Engineer: The target is a transcriptional regulator: MPEAPPPAPTGDELLKVLSALGNPHRMRIVAALMESRNYVSALARLIGMGRPLLHMHLQRLEAAGLVAGTLEVAEDGKTVKYFDVTPFFYELTPRVVAQAAATITDTTETDRTAGRSAKEEAK

The starting nanobody, numbered sequentially along its chain, is: QLQLVESGGGLVQAGGSLRLSCTASGSLDFAGWFRQGPGKEREFVASIDWSDGSAYYVDSVKGRFTISRDNAKNTLYLQMNSLKSEDTAVYYCAAEFLSSPRGDFHWGKGTRVTVSS

Predicted structure:
Amino acid sequence: MPEAPPPAPTGDELLKVLSALGNPHRMRIVAALMESRNYVSALARLIGMGRPLLHMHLQRLEAAGLVAGTLEVAEDGKTVKYFDVTPFFYELTPRVVAQAAATITDTTETDRTAGRSAKEEAK
Amino acid sequence: QLQLVESGGGLVQAGGSLRLSCTASGSLDFAGWFRQGPGKEREFVASIDWSDGSAYYVDSVKGRFTISRDNAKNTLYLQMNSLKSEDTAVYYCAAEFLSSPRGDFHWGKGTRVTVSS
């Protein structure tokens, strides 16, 4: 368990985390990895999910910083990617949400090009 | 009824380019492209977060493929450049719709891409 509290997330970071966790399949993936870190094919069998879809879910979780993959060399010399949960911690209170909301980036939106995003908070 | 419809597949020579489209019947949250080559299992290719446009690619296509979206048309694209014979596959789009309960992904029926030498 980490001893130092993590820095408070920005609103953009918190939105990404909440979006990644706001899915029952991804919550179950995190729960399974809490029991034991695992590689994709074993995790897919454990959860009962096809490997391609699981790969997409893991990428979304990894992009949000909630899981991490590590390459390891197995005893047969082959490289295996293991996924594990990160030691993430998010306190969700009205105060935390209000503070995070103040940091949401708000830019004029027209079209989106690859690799650039702008968050519009007018809702 | 939530639907995803791919188009843009075809026959192309190695080194060529092709652009796939996937039109959604509603607003998307998260979307991606998958492919299934002859005798192979379906594999992940690329994904895009609909809110911020951030994209992710499998290593074998980085630098050659570009995923993008058009919010006004609810359309996902895959621009495929420098095509190789190993890119031959049926390409599927899949997405989470904003309105989808329980976060289930929906799948298109696929579009065939054949890369000849």
């Amino acid at each position: 368990m980490p001893e130092a509290p993590p820095p408070a997330p920005t609103g953009d970071e918190l939105l990404k985390v909440l979006s990644a966790l706001g899915n029952p399949h991804r919550m179950r993936i995190v729960a399974a990895l809490m029991e034991s870190r695992n590689y994709v094919s074993a995790l897919a069998r454990l959860i009962g999910m096809g490997r391609p879809l699981l790969h997409m879910h893991l990428q979304r979780l990894e992009a949000a910083g909630l899981v991490a993959g590590t390459l390891e060399v197995a005893e047969d010399g082959k490289t295996v990617k293991y996924f594990d949960v990160t030691p993430f911690f998010y306190e969700l209170t009205p105060r935390v949400v209000a503070q995070a909301a103040a940091t949401i980036t708000d830019t004029t939106e027209t079209d989106r090009t690859a690799g650039r995003s702008a968050k519009e908070e007018a809702k | 009824q939530l639907q995803l419809v791919e188009s843009g597949g075809g026959l192309v020579q190695a080194g060529g380019s092709l652009r796939l489209s996937c039109t959604a019947s509603g607003s998307l949250d998260f979307a991606g492209w998958f492919r299934q080559g002859p005798g192979k299992e379906r594999e992940f290719v690329a994904s895009i977060d609909w809110s911020d446009g951030s994209a992710y690619y499998v290593d074998s296509v980085k630098g050659r493929f570009t995923i993008s979206r058009d919010n006004a048309k609810n359309t996902l694209y895959l621009q495929m450049n420098s095509l190789k014979s190993e890119d031959t596959a049926v390409y599927y789009c899949a997405a989470e719709f904003l309105s989808s309960p329980r976060g289930d992904f929906h799948w298109g029926k696929g579009t065939r891409v054949t890369v000849s030498s």

Analyst: Every structure and outcome here is a computational prediction, with no experimental measurement behind it.

Engineer: The first step changes binder alanine 94 to methionine. The alanine only grazes target Met56. What happens?

Analyst: The predicted effect is strongly negative, and no reliable binding pose emerges. There is probably too little room for a long side chain beside target Met56. The starting design remains the template, the best so far and the base for the next swap.

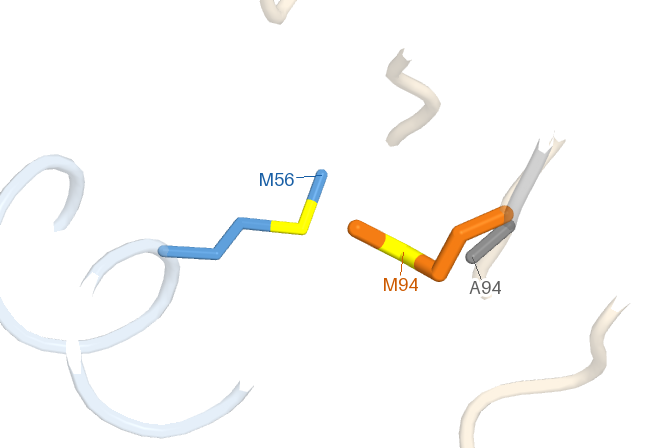
Binder alanine 94 to methionine is overlaid on the earlier pose near target Met56, with the old side chain gray, the new one orange and target residues blue. Each close-up shows one of several predicted models, with close polar atoms joined by dashes; only those that persist from model to model count as bonds in the text.

Engineer: Next come binder phenylalanine 30 to isoleucine, aspartate 49 to asparagine and serine 51 to proline. Phe30 rests against target Met56 and Arg60, Asp49 forms a salt bridge with target Lys16, and Ser51 has no stable partner.

Analyst: Together they are predicted to be deleterious, so the template stays. The binder cannot be placed with confidence. Lost aromatic packing, lost charge or a loop stiffened by proline could each contribute.

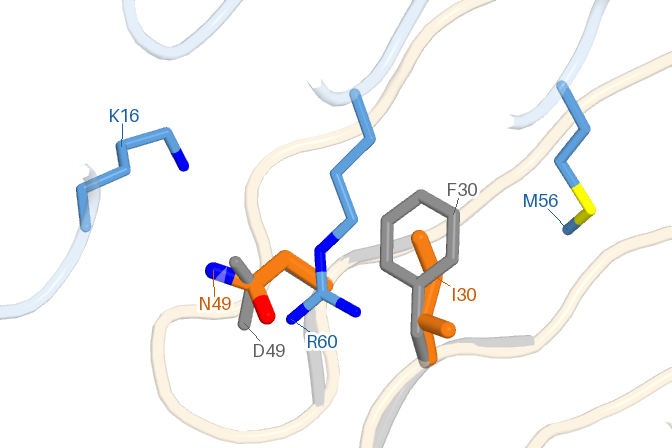
Binder phenylalanine 30 to isoleucine and aspartate 49 to asparagine are overlaid on the earlier pose with target Lys16, Met56 and Arg60.

Engineer: What if binder phenylalanine 30 to isoleucine comes with alanine 31 to glutamate and serine 47 to tryptophan? Both small residues brush target Met56, which Phe30 also contacts.

Analyst: The predicted effect is strongly negative, leaving no dependable pose. Crowding a charge and a bulky ring around a hydrophobic methionine may be responsible, though no single swap can be blamed.

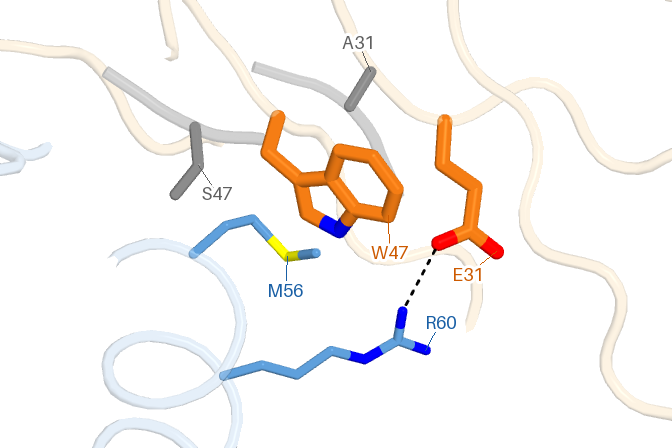
Binder serine 47 to tryptophan and alanine 31 to glutamate appear with target Met56 and Arg60.

Engineer: Take binder tyrosine 56 to glutamate, alanine 94 to leucine and glutamate 96 to histidine. Tyr56 lies against target Gln59, and Ala94 skims target Met56. Glu96 hydrogen-bonds to target Asn23 and forms salt bridges with target Arg26 and Arg60.

Analyst: This step is predicted to be severely deleterious, and the pose is uncertain. Enlarging position 94 may again cause crowding, while histidine removes a negative charge that suits the two arginines.

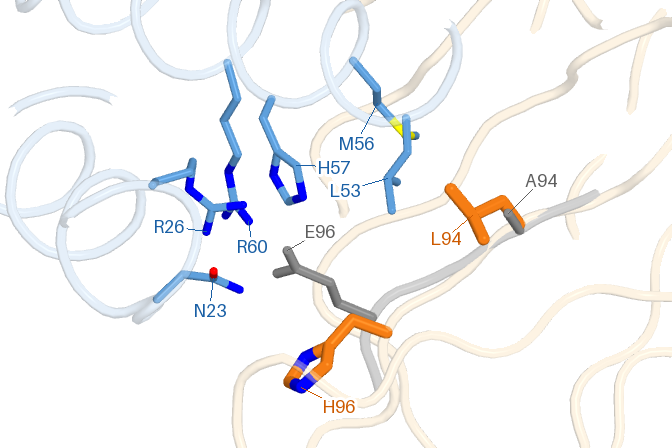
Binder glutamate 96 to histidine and alanine 94 to leucine are overlaid on the earlier pose with target Asn23, Arg26, Leu53, Met56, His57 and Arg60.

Engineer: How about binder phenylalanine 30 to leucine, glycine 53 to tyrosine and serine 54 to glycine? Phe30 contacts target Met56 and Arg60, Gly53 has no regular partner, and Ser54 hydrogen-bonds to target Lys16.

Analyst: The combination is predicted to be neutral and is not carried forward. Leu30 keeps the same packing partners, while Tyr53 and Gly54 make no lasting contact. The pose shifts: binder Asp49 trades target Lys16 for Arg60, binder Phe44 reaches target Gln59, and binder Tyr56 reaches target Ala63. Position 30 seems not to need an aromatic ring.

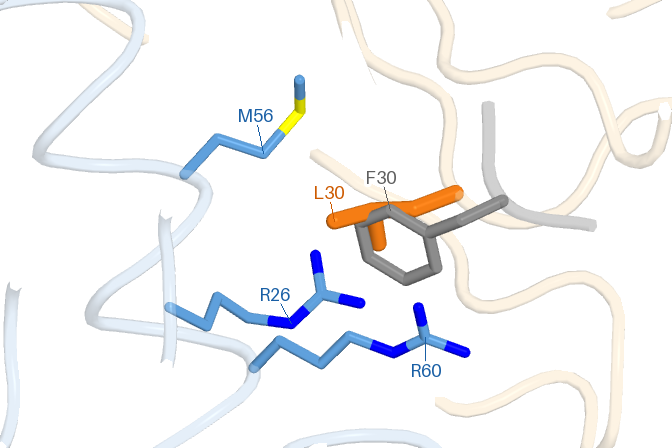
Binder phenylalanine 30 to leucine is shown with target Arg26, Met56 and Arg60.

Engineer: Binder Gly32 is just within reach of target Met56. What does glycine 32 to lysine do?

Analyst: Its predicted effect is strongly negative. No convincing pose remains, plausibly because a long, charged side chain is forced into a tight hydrophobic space.

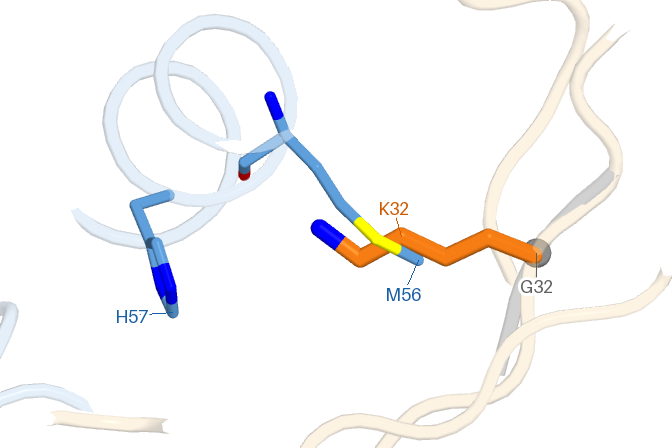
Binder glycine 32 to lysine is overlaid on the earlier pose beside target Met56 and His57.

Engineer: And binder phenylalanine 30 to glutamate alone, replacing the ring that lies against target Met56 and Arg60?

Analyst: That swap is predicted to be beneficial, and the variant becomes the template. Glu30 forms salt bridges with target Arg26 and Arg60 and still leans on the latter. Pairing with both arginines probably explains the gain.

The pose also shifts. Binder Asp29 loses its bridge to target Arg60, and binder Glu96 its bridge to target Arg26. Binder Asp49 moves from target Lys16 to Arg60, while binder Phe44 and Tyr56 gain packing against target Gln59 and Arg60, respectively.

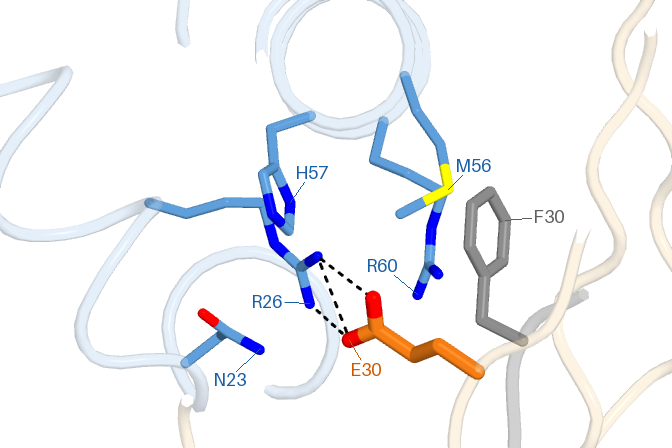
Binder phenylalanine 30 to glutamate is shown among target Asn23, Arg26, Met56, His57 and Arg60.

Engineer: Binder Leu98 has no consistent target contact. How does leucine 98 to tyrosine fare?

Analyst: The predicted effect is negative, so leucine stays. Tyrosine finds no stable partner either, and the contacts do not explain the loss.

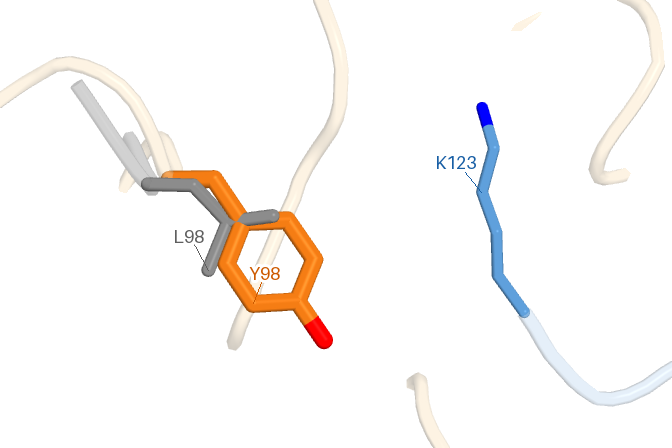
Binder leucine 98 to tyrosine is drawn with target Lys123.

Engineer: Next are binder aspartate 29 to arginine, tryptophan 50 to phenylalanine and aspartate 52 to glycine. None of these holds a steady target contact in the current template.

Analyst: Here the predicted effect is strongly positive, and all three swaps enter the template. The new residues also lack steady contacts, so the gain has no evident explanation at the interface and cannot be assigned to one swap.

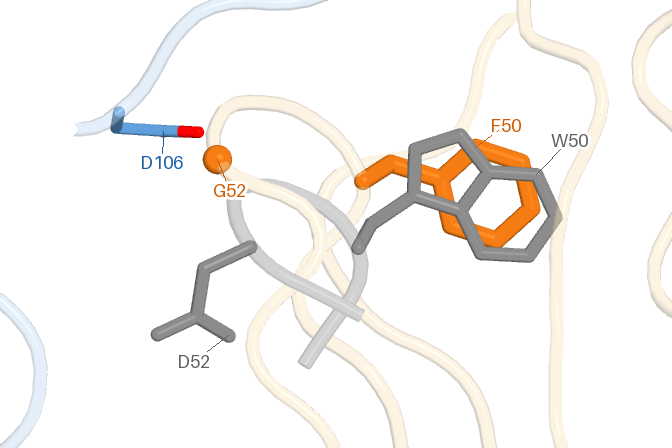
Binder aspartate 52 to glycine and tryptophan 50 to phenylalanine are drawn with target Asp106.

Engineer: Binder Glu30 bridges target Arg26 and Arg60. What about glutamate 30 to proline?

Analyst: Proline is predicted to be highly deleterious, with no trustworthy pose. It cannot form either salt bridge and may also distort the loop's backbone.

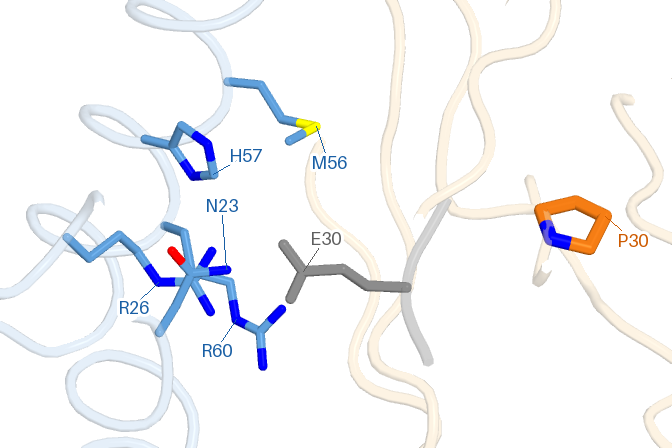
Binder glutamate 30 to proline is overlaid on the earlier pose with target Asn23, Arg26, Met56, His57 and Arg60.

Engineer: And binder glutamate 30 to valine, facing those same two arginines?

Analyst: The predicted effect is again strongly negative, and the binder has no clear placement. Valine lacks proline's backbone constraint, which suggests that losing the carboxylate is a shared cause. Glu30 stays.

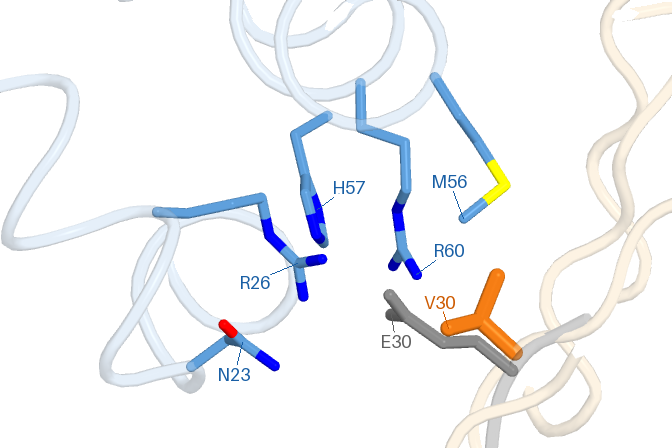
Binder glutamate 30 to valine appears among target Asn23, Arg26, Met56, His57 and Arg60.

Engineer: Binder Tyr56 now rests on target Arg60 and Ala63. What does tyrosine 56 to glutamate do by itself?

Analyst: It is predicted to be deleterious. Yet Glu56 keeps both packing partners and adds a salt bridge to target Lys16, while binder Ser47 gains a hydrogen bond to target Arg60. Perhaps the broad ring covers this patch better, and the new polar contacts do not repay the cost of stripping water from a charge.

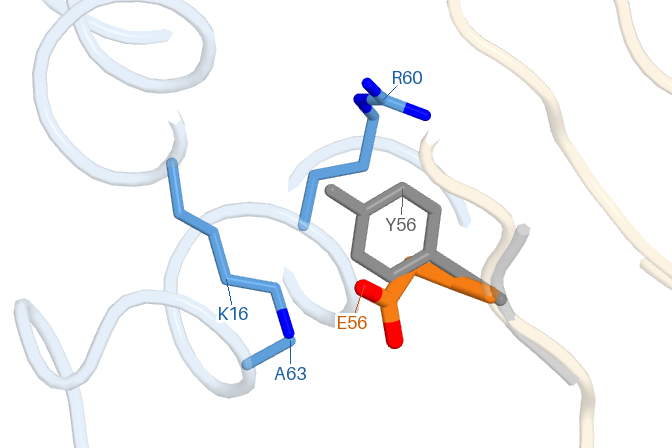
Binder tyrosine 56 to glutamate is shown with target Lys16, Arg60 and Ala63.

Engineer: Consider binder arginine 102 to glycine. The arginine hydrogen-bonds to the backbone of target Gly22 and lies against target Pro24.

Analyst: The predicted effect is positive, and Gly102 joins the template. Its backbone hydrogen-bonds to target His25, and binder Gly103 gains a backbone hydrogen bond to target Asn23. Removing the long side chain probably lets the loop's main chain settle against the target.

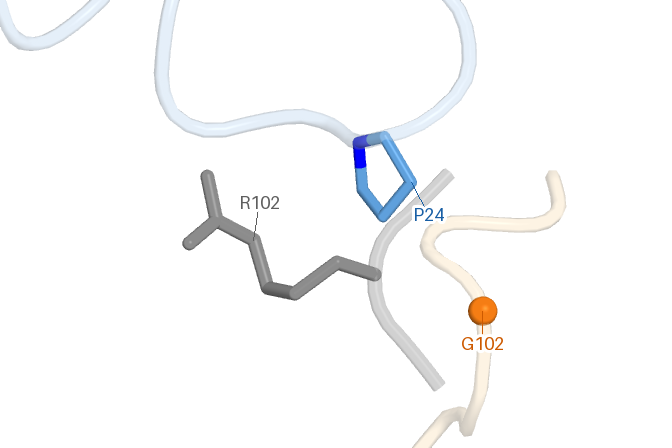
Binder arginine 102 to glycine is shown near target Pro24, with the old binder overlaid on the new pose.

Engineer: Now take binder glutamate 30 to aspartate, tyrosine 56 to lysine and glycine 103 to asparagine. Glu30 pairs with target Arg26 and Arg60, Tyr56 covers target Arg60 and Ala63, and Gly103 bonds to target Asn23.

Analyst: This set is predicted to be severely deleterious and gives no reliable pose. Aspartate may be too short, lysine may repel target Arg60, and asparagine may strain the loop, but their effects cannot be separated.

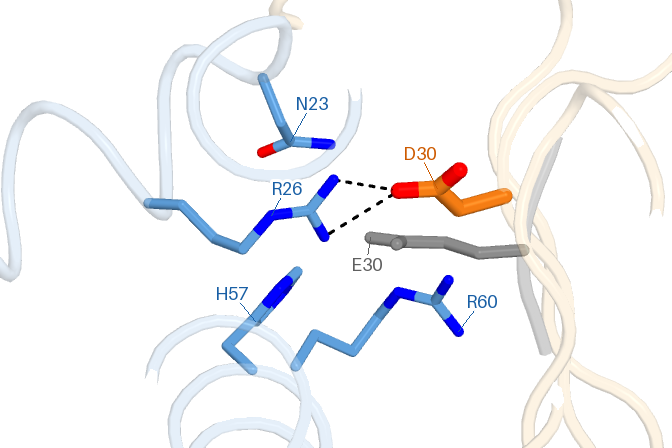
Binder glutamate 30 to aspartate is drawn with target Asn23, Arg26, His57 and Arg60.

Engineer: What of binder aspartate 49 to serine, tyrosine 56 to phenylalanine and glycine 103 to arginine? Asp49 now only brushes target Ser19 and Arg60, Tyr56 sits on target Arg60 and Ala63, and Gly103 has its backbone bond to target Asn23.

Analyst: Their predicted effect is strongly negative. In a shifted pose, Ser49 has no stable contact and Phe56 retains the ring's packing. Arg103 gives up target Asn23 for packing against target Pro24 and a backbone bond to target His25. A rearranged loop is a plausible cause, though this step does not isolate it.

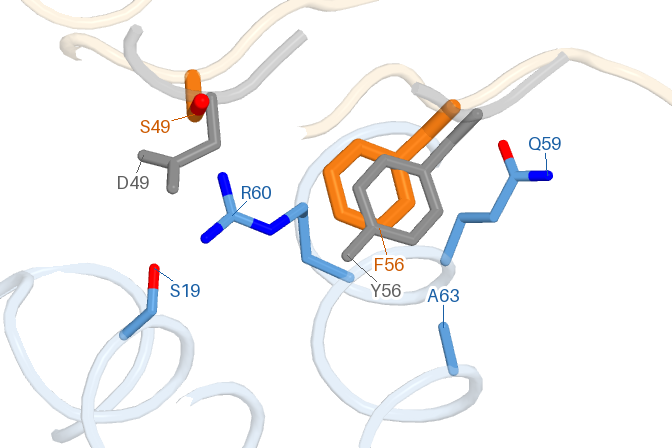
Binder tyrosine 56 to phenylalanine and aspartate 49 to serine appear with target Ser19, Gln59, Arg60 and Ala63.

Engineer: Binder Glu96 hydrogen-bonds to target Asn23. Does glutamate 96 to glutamine change anything?

Analyst: The swap is predicted to be neutral, and the template keeps glutamate. Gln96 preserves that bond, although binder Gly102 loses its bond to target His25. In this template, hydrogen bonding seems to matter more than charge at position 96.

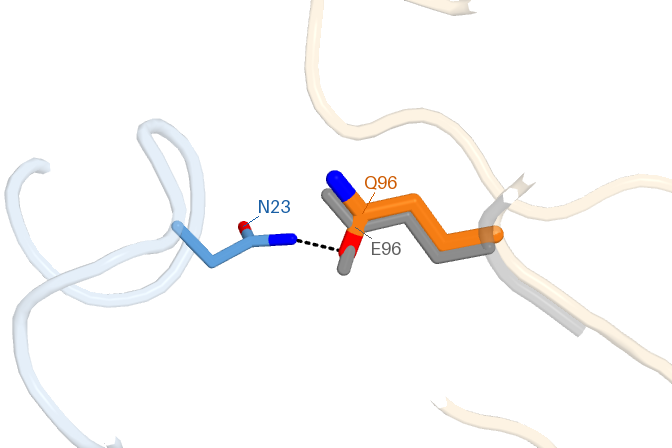
Binder glutamate 96 to glutamine is shown beside target Asn23.

Engineer: What about binder glycine 103 to proline, where the backbone bonds to target Asn23?

Analyst: The predicted effect is strongly negative. The pose moves, and Pro103 only skims target His25, Ile47, Gly48, Met49 and Leu53. Binder Glu96 and Asp104 lose their hydrogen bonds to target Asn23 and His25, respectively, and binder Phe105 leaves target His57. Proline's rigid ring and missing amide hydrogen probably disrupt the whole loop.

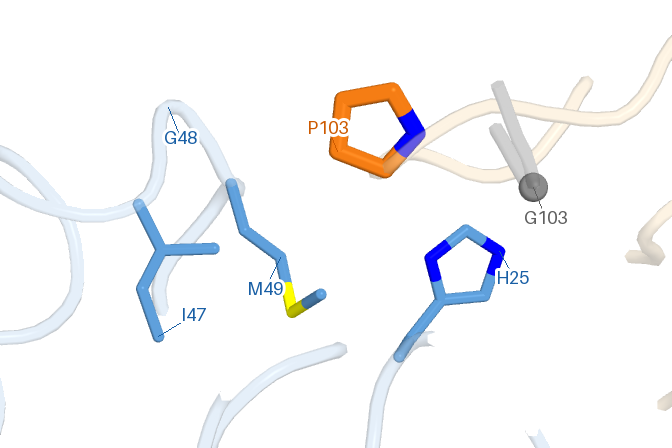
Binder glycine 103 to proline is shown with target His25, Ile47, Gly48 and Met49, with the old binder overlaid on the new pose.

Engineer: And binder glycine 102 to serine? That glycine's backbone bonds to target His25.

Analyst: Serine is predicted to be neutral, so glycine stays. The backbone bond survives, suggesting that position 102 accommodates a small side chain more readily than a long arginine.

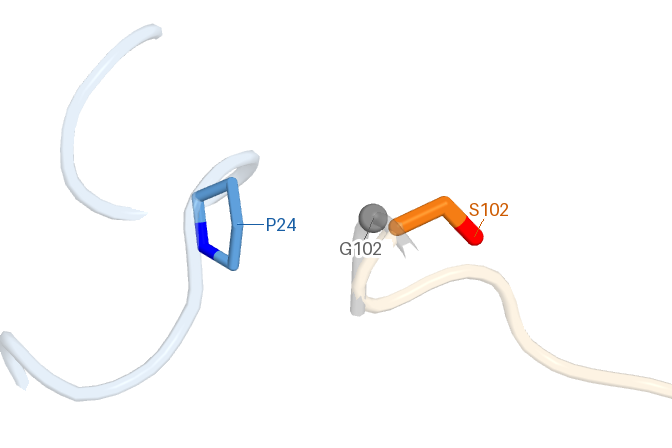
Binder glycine 102 to serine is drawn beside target Pro24.

Engineer: Binder Asp104 also hydrogen-bonds to target His25. How does aspartate 104 to serine turn out?

Analyst: Its predicted effect is negative. Ser104 makes only glancing contact with target His25, binder Gly103 loses its bond to target Asn23, and binder Phe105 comes off target His57. Aspartate likely helps hold its neighbours in place, and it stays.

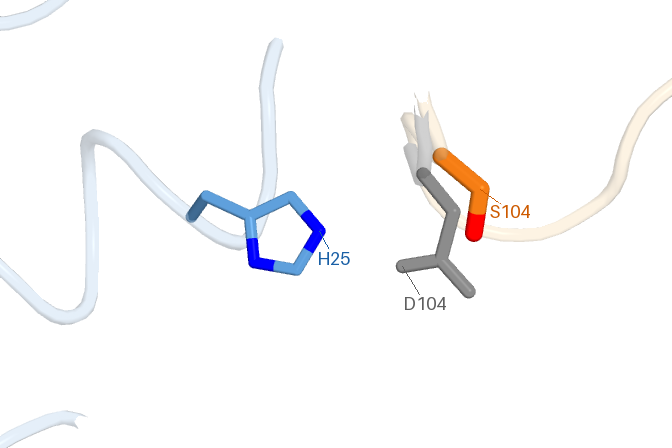
Binder aspartate 104 to serine is shown with target His25.

Engineer: Which design is best overall?

Analyst: The current template, which is predicted to be far better than the start and has a confidently modelled interface. It carries aspartate 29 to arginine, phenylalanine 30 to glutamate, tryptophan 50 to phenylalanine, aspartate 52 to glycine and arginine 102 to glycine.

Its sequence is: QLQLVESGGGLVQAGGSLRLSCTASGSLREAGWFRQGPGKEREFVASIDFSGGSAYYVDSVKGRFTISRDNAKNTLYLQMNSLKSEDTAVYYCAAEFLSSPGGDFHWGKGTRVTVSS

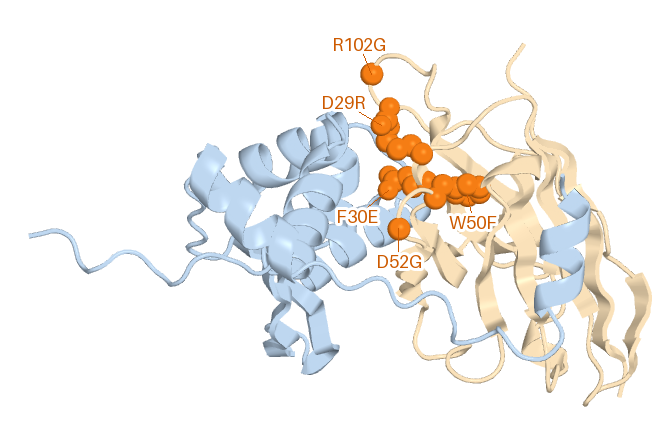
The whole final complex shows the target in pale blue and the binder in pale orange, with side chains that differ from the start as orange spheres.

Engineer: What does this target want from a binder?

Analyst: The predictions favor aromatic packing around target Met56. Binder Phe34, Phe44 and Phe105 all meet it and spread along its helix, while binder Tyr56 covers target Arg60 and Ala63. They also favor glutamate at binder position 30, pairing with target Arg26 and Arg60. Binder Glu41 adds a salt bridge to target Arg51, though no step tests it.

Facing target Asn23 and His25, the favored binder loop has a hydrogen-bonding glutamate or glutamine at 96, a small residue at 102, glycine at 103 and aspartate at 104. Binder Arg29, Phe50 and Gly52 are favored as a group, for reasons the contacts do not reveal.

The predictions argue against long side chains at binder positions 32 and 94, with weaker evidence against bulk or charge at 31 and 47. They also disfavor valine or proline at 30, proline at 103, tyrosine at 98, and trading the ring at 56 for a charge, even one that gains a salt bridge.